# Substitutions in a nanobody against a thioredoxin-like fold protein

The starting design is a nanobody modelled against a thioredoxin-like fold domain-containing protein.

Target: MKEAYIEVFSSPGCVGCPTVKKMLKELSEDIDGDITVEEVDITEDPTRAAEYGIMSVPAVVVNGIFKLAGVPSKQELKASIMEELEE

Starting nanobody: EVQLVESGGGVVQPGRSLRLSCAASGFTFSDNYMHWVRQAPGKGLEWIGNINVDGSTRYNPSLKSLVTISRDDSTNTLYLQMNSLRAEDTAIYYCARVPVITDEGQDPDEVDISWGKGTLVTVSS

A model of the two together, with the target as the first chain:
Amino acid sequence: MKEAYIEVFSSPGCVGCPTVKKMLKELSEDIDGDITVEEVDITEDPTRAAEYGIMSVPAVVVNGIFKLAGVPSKQELKASIMEELEE
Amino acid sequence: EVQLVESGGGVVQPGRSLRLSCAASGFTFSDNYMHWVRQAPGKGLEWIGNINVDGSTRYNPSLKSLVTISRDDSTNTLYLQMNSLRAEDTAIYYCARVPVITDEGQDPDEVDISWGKGTLVTVSS
Repeated sequence: MKEAYIEVFSSPGCVGCPTVKKMLKELSEDIDGDITVEEVDITEDPTRAAEYGIMSVPAVVVNGIFKLAGVPSKQELKASIMEELEE
Repeated sequence: EVQLVESGGGVVQPGRSLRLSCAASGFTFSDNYMHWVRQAPGKGLEWIGNINVDGSTRYNPSLKSLVTISRDDSTNTLYLQMNSLRAEDTAIYYCARVPVITDEGQDPDEVDISWGKGTLVTVSS
């Protein structure tokens, strides 16, 4: 079974970022598989975001693939994660 | 409209010093972390360092002895001082803005990162 390594890009001034982090926590408990979430604070070093082409936070990368930016529905986020686990 | 315009690049001989500028407009400069990043030919982005709203700085440990970042909030200008330049310092140098606090009265759901277009520094004998 494949692992999902998730990078959630955030900053302290980002009101929507805690919402995405909460969704990821809930989904990691609901999805069968090994799910790891790393929080990446762009105020410390924006280059990781830039290398993925991320221009705003919140943003979610799964297994090195930039999946979405902004605050998604929980269903959209789950689908993005599942897409990378199944492939 | 947020604008970041780097200047001061050009061809410089090894061992010389160079100061780059980043002119900022369209936002409250003093409320923002400002960063310098570079990209050498054929390489990925390399973070040089940042400067906080209070003037405190952090640097890439591999570059710390060679660079100094400063800001002038009265002219909305970010600076990068580079000393003892080497051929490997040839790169496009970018400034970047990451907001800490947005406009009073609203907290945005998303925070935008802004990048300049870059200024080329070529270190060549």

The nanobody's CDR3 lies along the target's loops, forming backbone hydrogen bonds with target Val15, Gly16, Met55 and Val57. CDR1 and CDR2 gather around target Thr43, while framework residues cover the helical stretch beginning at target Pro46.

All structures and binding effects here are computed rather than measured, and may be mistaken. Numbering is sequential along each chain, not an antibody scheme. Each variant modifies the incumbent, the best nanobody so far.

## R58Y

Arg58 in CDR2 hydrogen-bonds to the backbone of target Glu44. Is this binder improved by R58Y?

Prediction: It appears not; binding worsens. No reliable pose emerges, but rigid tyrosine may be a poor replacement for a flexible, positive side chain beside an acidic residue.

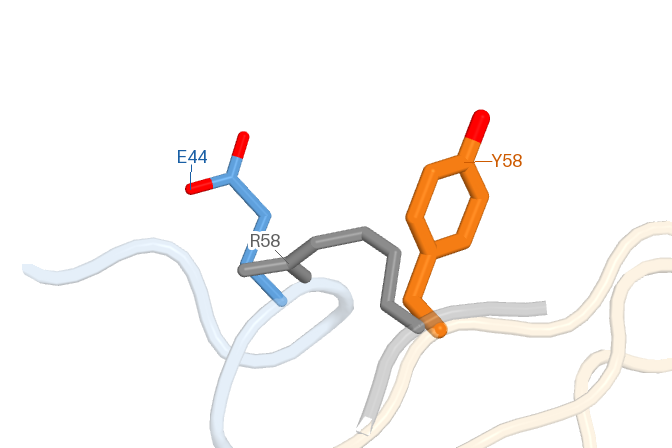
R58Y beside target Glu44, with the old side chain gray, the new one orange and the target blue. In every panel, a dashed line is a polar contact in that particular model; a bond that most other predictions lack is treated as absent in the text.

## P108S

Pro108 in CDR3 shares a backbone hydrogen bond with target Val15. Would P108S disrupt binding to the target?

Prediction: No, binding looks undisturbed. Ser108 makes no lasting contact, suggesting that this bond contributes little.

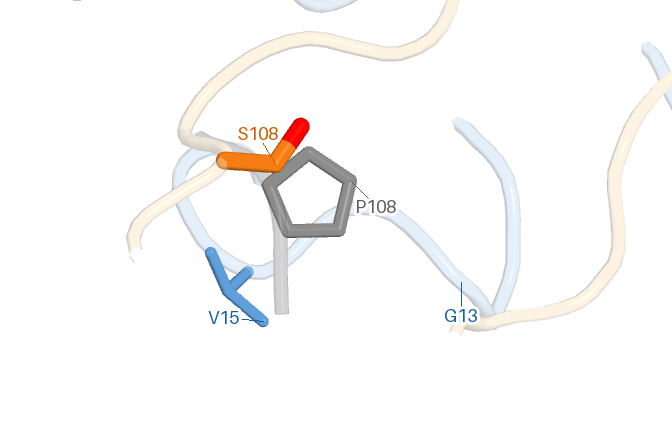
P108S near target Gly13 and Val15.

## Y33T+H35N

In CDR1, Tyr33 rests against target Thr43, and His35 against target Pro46. Would Y33T+H35N likely compromise the binder's hold?

Prediction: Yes, it would likely weaken. The nanobody cannot be placed with confidence. Smaller side chains may leave this patch uncovered, though neither substitution can be blamed alone.

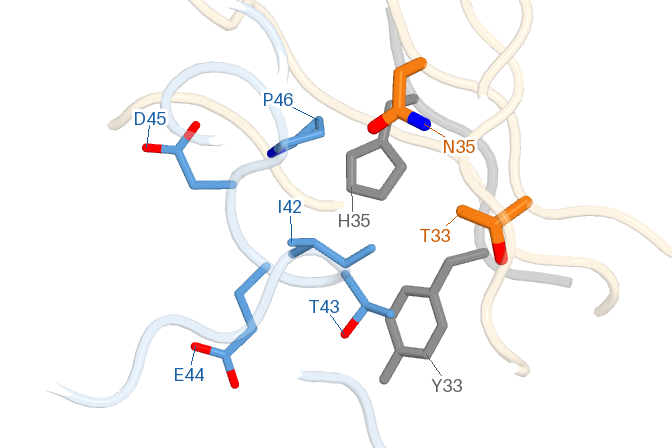
Y33T+H35N beside target Ile42 through Pro46.

## P99S+E110H

In CDR3, Pro99 grazes target Thr43, while Glu110 lies against target Pro58 and Gly70. May I ask whether P99S+E110H is bad news for binding?

Prediction: Neither good nor bad, as modelled. Ser99 has no stable contact, and His110 hydrogen-bonds to the backbone of target Met55. The pose shifts, losing the bond to target Gly16 but giving Arg58 a salt bridge with target Glu44. Gains and losses may cancel.

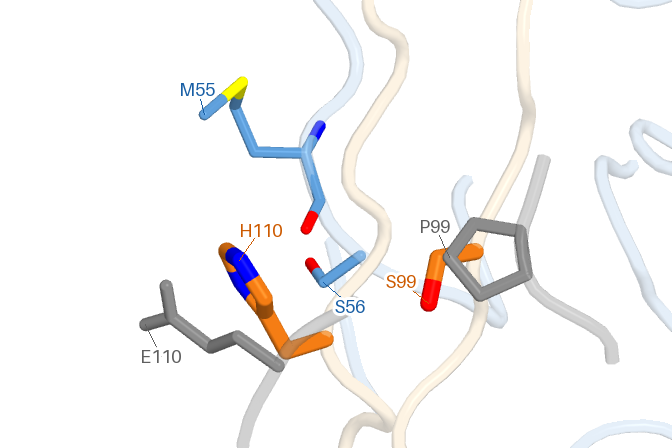
P99S+E110H near target Met55 and Ser56, with the old binder overlaid on the new pose.

## N50D+D107G

Asn50 in CDR2 hydrogen-bonds to the backbone of target Thr43, and Asp107 in CDR3 touches target Val15. Is the binder improved by N50D+D107G?

Prediction: It appears not; computed binding hardly changes. Both contacts fade, perhaps offset as Arg58 bonds to the backbone of target Thr43 and Ile101 reaches target Gly13.

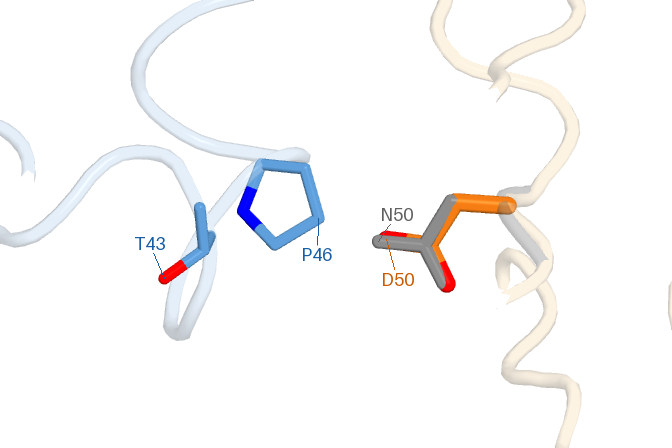
N50D near target Thr43 and Pro46, with the old binder overlaid on the new pose.

## D109N+V111I

In CDR3, Asp109 pairs backbones with target Gly16. Val111 does so with target Val57 and nestles against target Cys14 and Val57. Would D109N+V111I disrupt binding?

Prediction: No, it greatly enhances modelled binding and becomes the incumbent. Both backbone bonds persist. Asn109 adds packing against target Gly16 and Val71, Ile111 reaches target Gly13, and His35 gains a hydrogen bond to target Thr43. Removing a charge and adding a carbon plausibly improve the fit, though this pair cannot separate their effects.

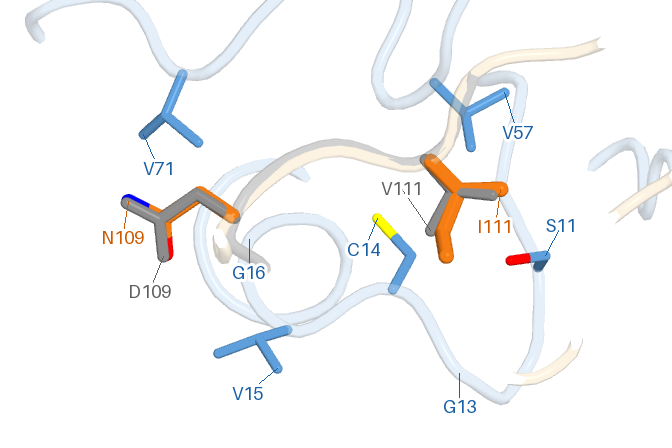
D109N+V111I among target Gly13, Cys14, Gly16, Val57 and Val71.

## I111S

Ile111 now touches target Gly13, Cys14 and Val57. Would I111S likely compromise the hold on the target?

Prediction: Yes, a looser hold is expected. Ser111 merely brushes target Ser56, and Asn109 loses target Gly16. Small, polar serine probably lacks the nonpolar surface needed to seat the loop.

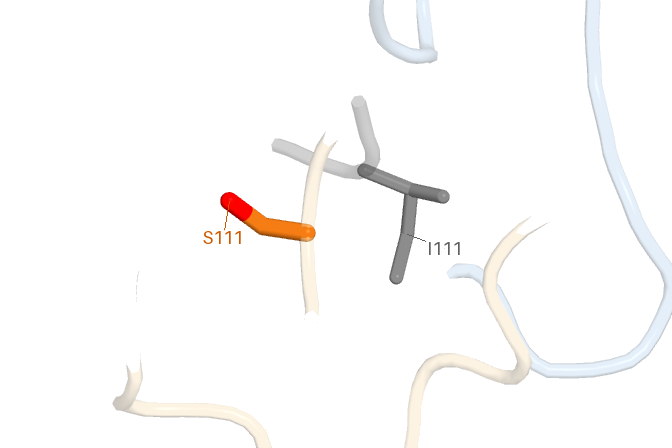
I111S, with the old binder overlaid on the new pose and no target residue close enough to draw.

## N50T

Asn50 still hydrogen-bonds to the backbone of target Thr43. If you don't mind my asking, is N50T bad news for binding?

Prediction: No, it's good news for computed binding, and N50T is carried forward. Thr50 only skims target Thr43 and Glu44, and His35 loses its bond to target Thr43, so the contacts do not explain the gain.

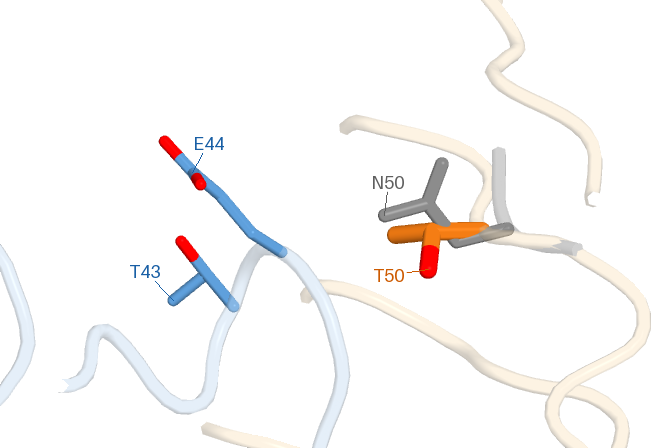
N50T beside target Thr43 and Glu44.

## I111V

With Thr50 in place, Ile111 still meets target Gly13, Cys14 and Val57. Is this binder improved by I111V?

Prediction: It appears not; modelled binding worsens. Val111 keeps the backbone bond and the other packing but falls short of target Gly13. Isoleucine's extra carbon seems useful in this background.

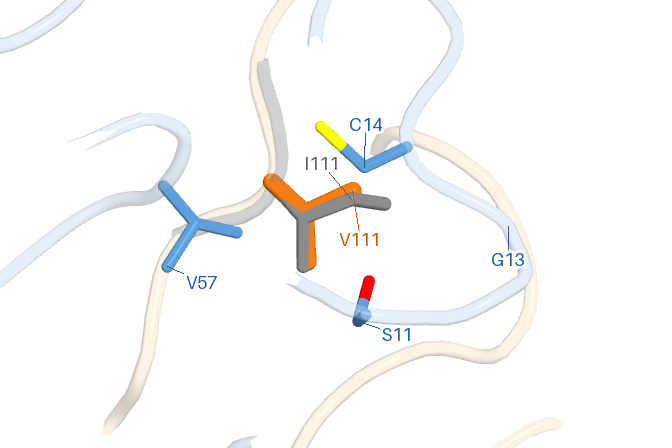
I111V near target Ser11, Gly13, Cys14 and Val57.

## V100I+I113T

In CDR3, Val100 grazes target Gly13. Ile113 sits against target Ile42 and Met55, pairing backbones with the latter. Would V100I+I113T disrupt binding?

Prediction: Yes, severe disruption is expected, and no dependable pose is found. Threonine's hydroxyl may suit those hydrophobic neighbours poorly, although V100I could contribute.

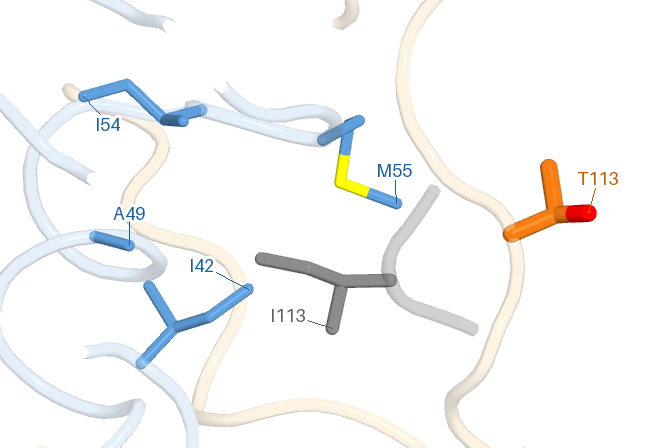
I113T overlaid on the earlier pose, near target Ile42, Ala49, Ile54 and Met55.

## V100H+N109I

Val100 lightly touches target Gly13, while Asn109 lies against target Gly16 and bonds to its backbone. Would V100H+N109I likely compromise the hold?

Prediction: Yes, very badly in the model. His100 finds no consistent partner. The pose shifts, and Ile109 takes up contacts with target Cys14 and Val57 as Ile111 leaves target Gly13 and Cys14. A second isoleucine may compete for the same site.

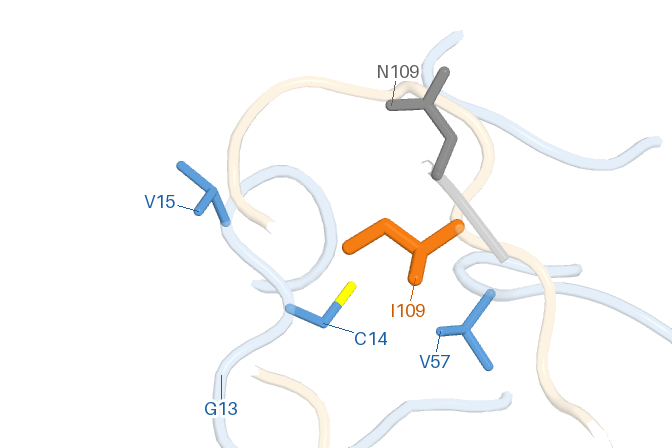
N109I near target Cys14 and Val57, with the old binder overlaid on the new pose.

## Y33P+I113W

Tyr33 leans on target Thr43, and Ile113 on target Ile42 and Met55. May I ask whether Y33P+I113W is bad news for binding?

Prediction: Yes, it is expected to be very bad news. Without a trustworthy pose, reasons are tentative: proline may distort CDR1, and tryptophan may be too bulky for its site.

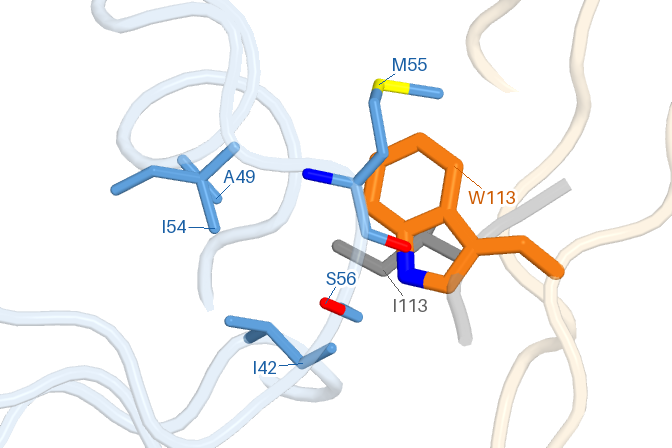
I113W near target Ile42, Ile54 and Met55.

## V100A+D112Y

These CDR3 residues make only glancing contacts, Val100 with target Gly13 and Asp112 with target Met55 and Ser56. Is the binder improved by V100A+D112Y?

Prediction: It appears so, and both substitutions join the incumbent. Ala100 stays peripheral, while Tyr112 settles against target Ser56. Arg58 adds a bond to the backbone of target Thr43, and Asn109 touches target Val71. The ring's broad surface may help, but neither substitution is tested alone.

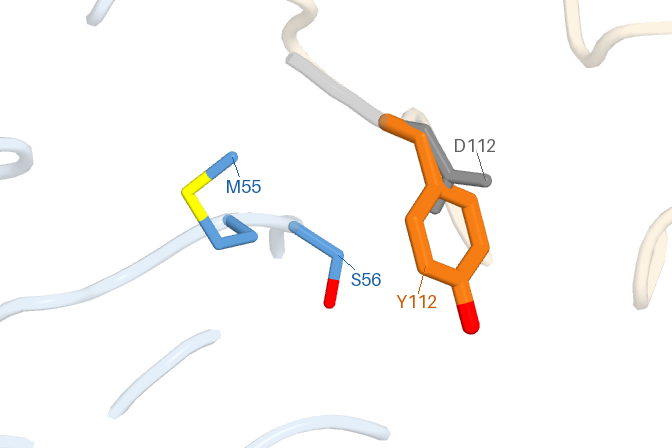
D112Y beside target Met55 and Ser56.

## I111Y

Ile111 occupies the site formed by target Gly13, Cys14 and Val57. Would I111Y disrupt binding?

Prediction: Yes, computed binding falls sharply. Tyr111 lies against target Ser56 instead, with a hydrogen bond to the backbone of target Val57, while Thr102 moves onto target Gly13, Val15 and Val57. The ring probably cannot fit, forcing CDR3 to rearrange.

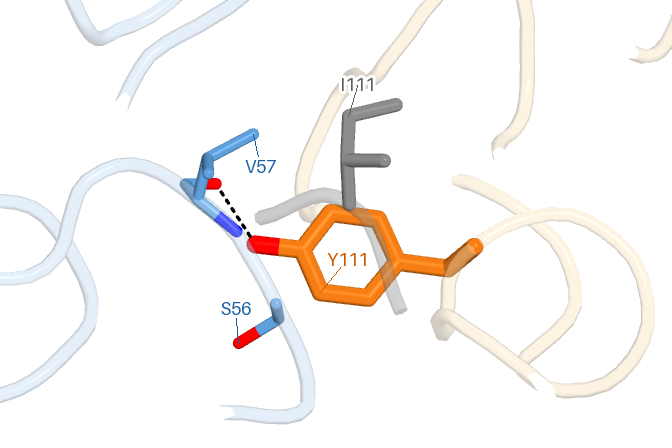
I111Y near target Ser56 and Val57, with the old binder overlaid on the new pose.

## H35Q+N109E

His35 bonds to the backbone of target Ile42 and touches target Thr43 and Pro46. Asn109 contacts target Gly16 and Val71. Would H35Q+N109E likely compromise the hold?

Prediction: Yes, a weaker hold is expected. Gln35 bonds to the backbones of target Ile42 and Thr43, and Glu109 keeps its backbone bond, but their packing against target Thr43 and Gly16 disappears. Arg58 also loses its bond to target Glu44. Added negative charge may be unwelcome on this acidic target.

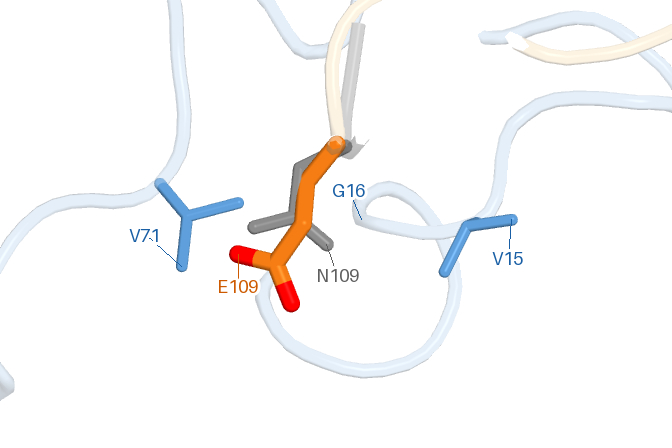
N109E near target Val15, Gly16 and Val71.

## I111V alongside Ala100 and Tyr112

Ile111 retains its contacts with target Gly13, Cys14 and Val57. If I may ask, is I111V bad news for this incumbent?

Prediction: Neither good nor bad for modelled binding, so isoleucine stays. Val111 again misses target Gly13, but Pro108 now packs against target Val15 and bonds to its backbone, possibly compensating. The same substitution can fare differently as its surroundings change.

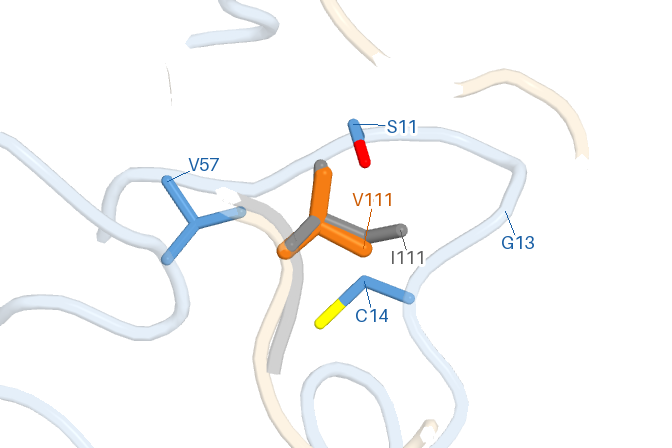
I111V beside target Ser11, Gly13, Cys14 and Val57.

## I113L

Ile113 presses against target Ile42 and Met55. Is the binder improved by I113L?

Prediction: It appears not; computed binding is about the same, and the incumbent stands. Leu113 preserves both contacts and the backbone bond, adding target Ser56. Similar size and hydrophobicity seem to suffice.

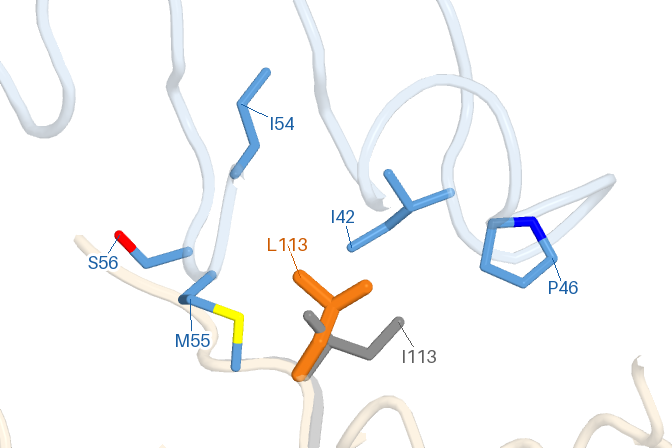
I113L near target Ile42, Met55 and Ser56.

## I111F+I113N

Ile111 and Ile113 pack against target Val57 and Met55, respectively, and bond to their backbones. Would I111F+I113N disrupt binding?

Prediction: Yes, modelled binding suffers greatly, with no convincing pose. Phenylalanine may crowd one site while polar asparagine mismatches the other.

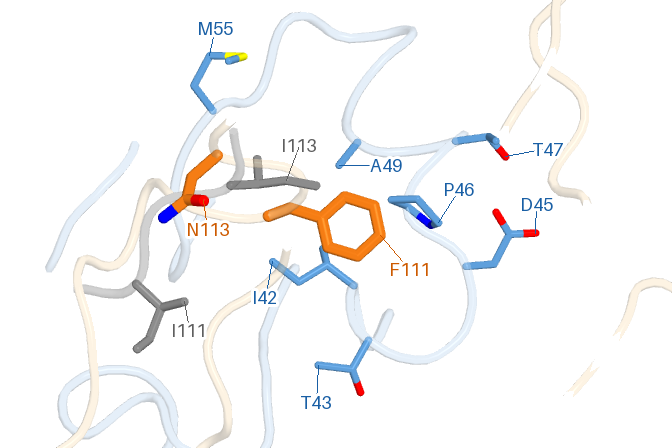
I111F+I113N overlaid on the earlier pose, near target Ile42, Pro46 and Met55.

## H35N+I111M

His35 engages target Ile42, Thr43 and Pro46, and Ile111 meets target Gly13, Cys14 and Val57. Would H35N+I111M likely compromise the hold?

Prediction: Yes, a much weaker hold is expected. Asn35 retains only target Pro46. Met111 keeps its backbone bond to target Val57 but no longer packs there, and Asn109 loses its bond to target Gly16. Shorter reach at one position and lost branching at the other may both matter.

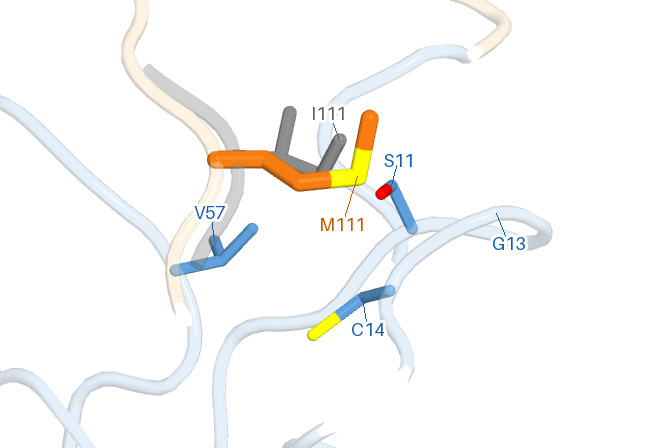
I111M near target Ser11, Gly13, Cys14 and Val57.

## What this target wants from a binder

The best design carries N50T+V100A+D109N+V111I+D112Y. It has a confidently modelled interface and is predicted to bind far better than the start.

Final nanobody: EVQLVESGGGVVQPGRSLRLSCAASGFTFSDNYMHWVRQAPGKGLEWIGTINVDGSTRYNPSLKSLVTISRDDSTNTLYLQMNSLRAEDTAIYYCARVPAITDEGQDPNEIYISWGKGTLVTVSS

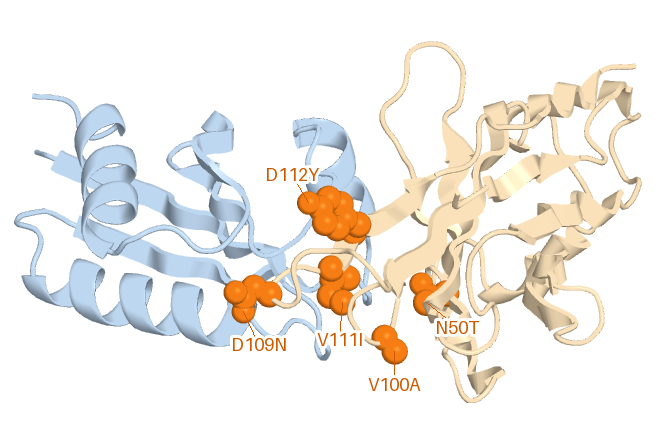
The final complex, with the target pale blue, the binder pale orange and side chains that differ from the start as orange spheres.

The predictions favor a CDR3 that pairs backbones with target Gly16, Val57 and Met55 through binder positions 109, 111 and 113. Position 111 suits isoleucine, with valine sometimes equivalent, and 113 accepts isoleucine or leucine. Neutral Asn109, aromatic Tyr112 and small Ala100 are favored, each as part of a pair. Around target Ile42 to Pro46, the predictions support keeping the rings of Tyr33 and His35 and the hydrogen-bond donor Arg58, together with Thr50.

They disfavor serine or aromatic rings at 111 and tyrosine at 58. Paired substitutions also caution against polar or bulky residues at 113, isoleucine or glutamate at 109, and replacing either CDR1 ring.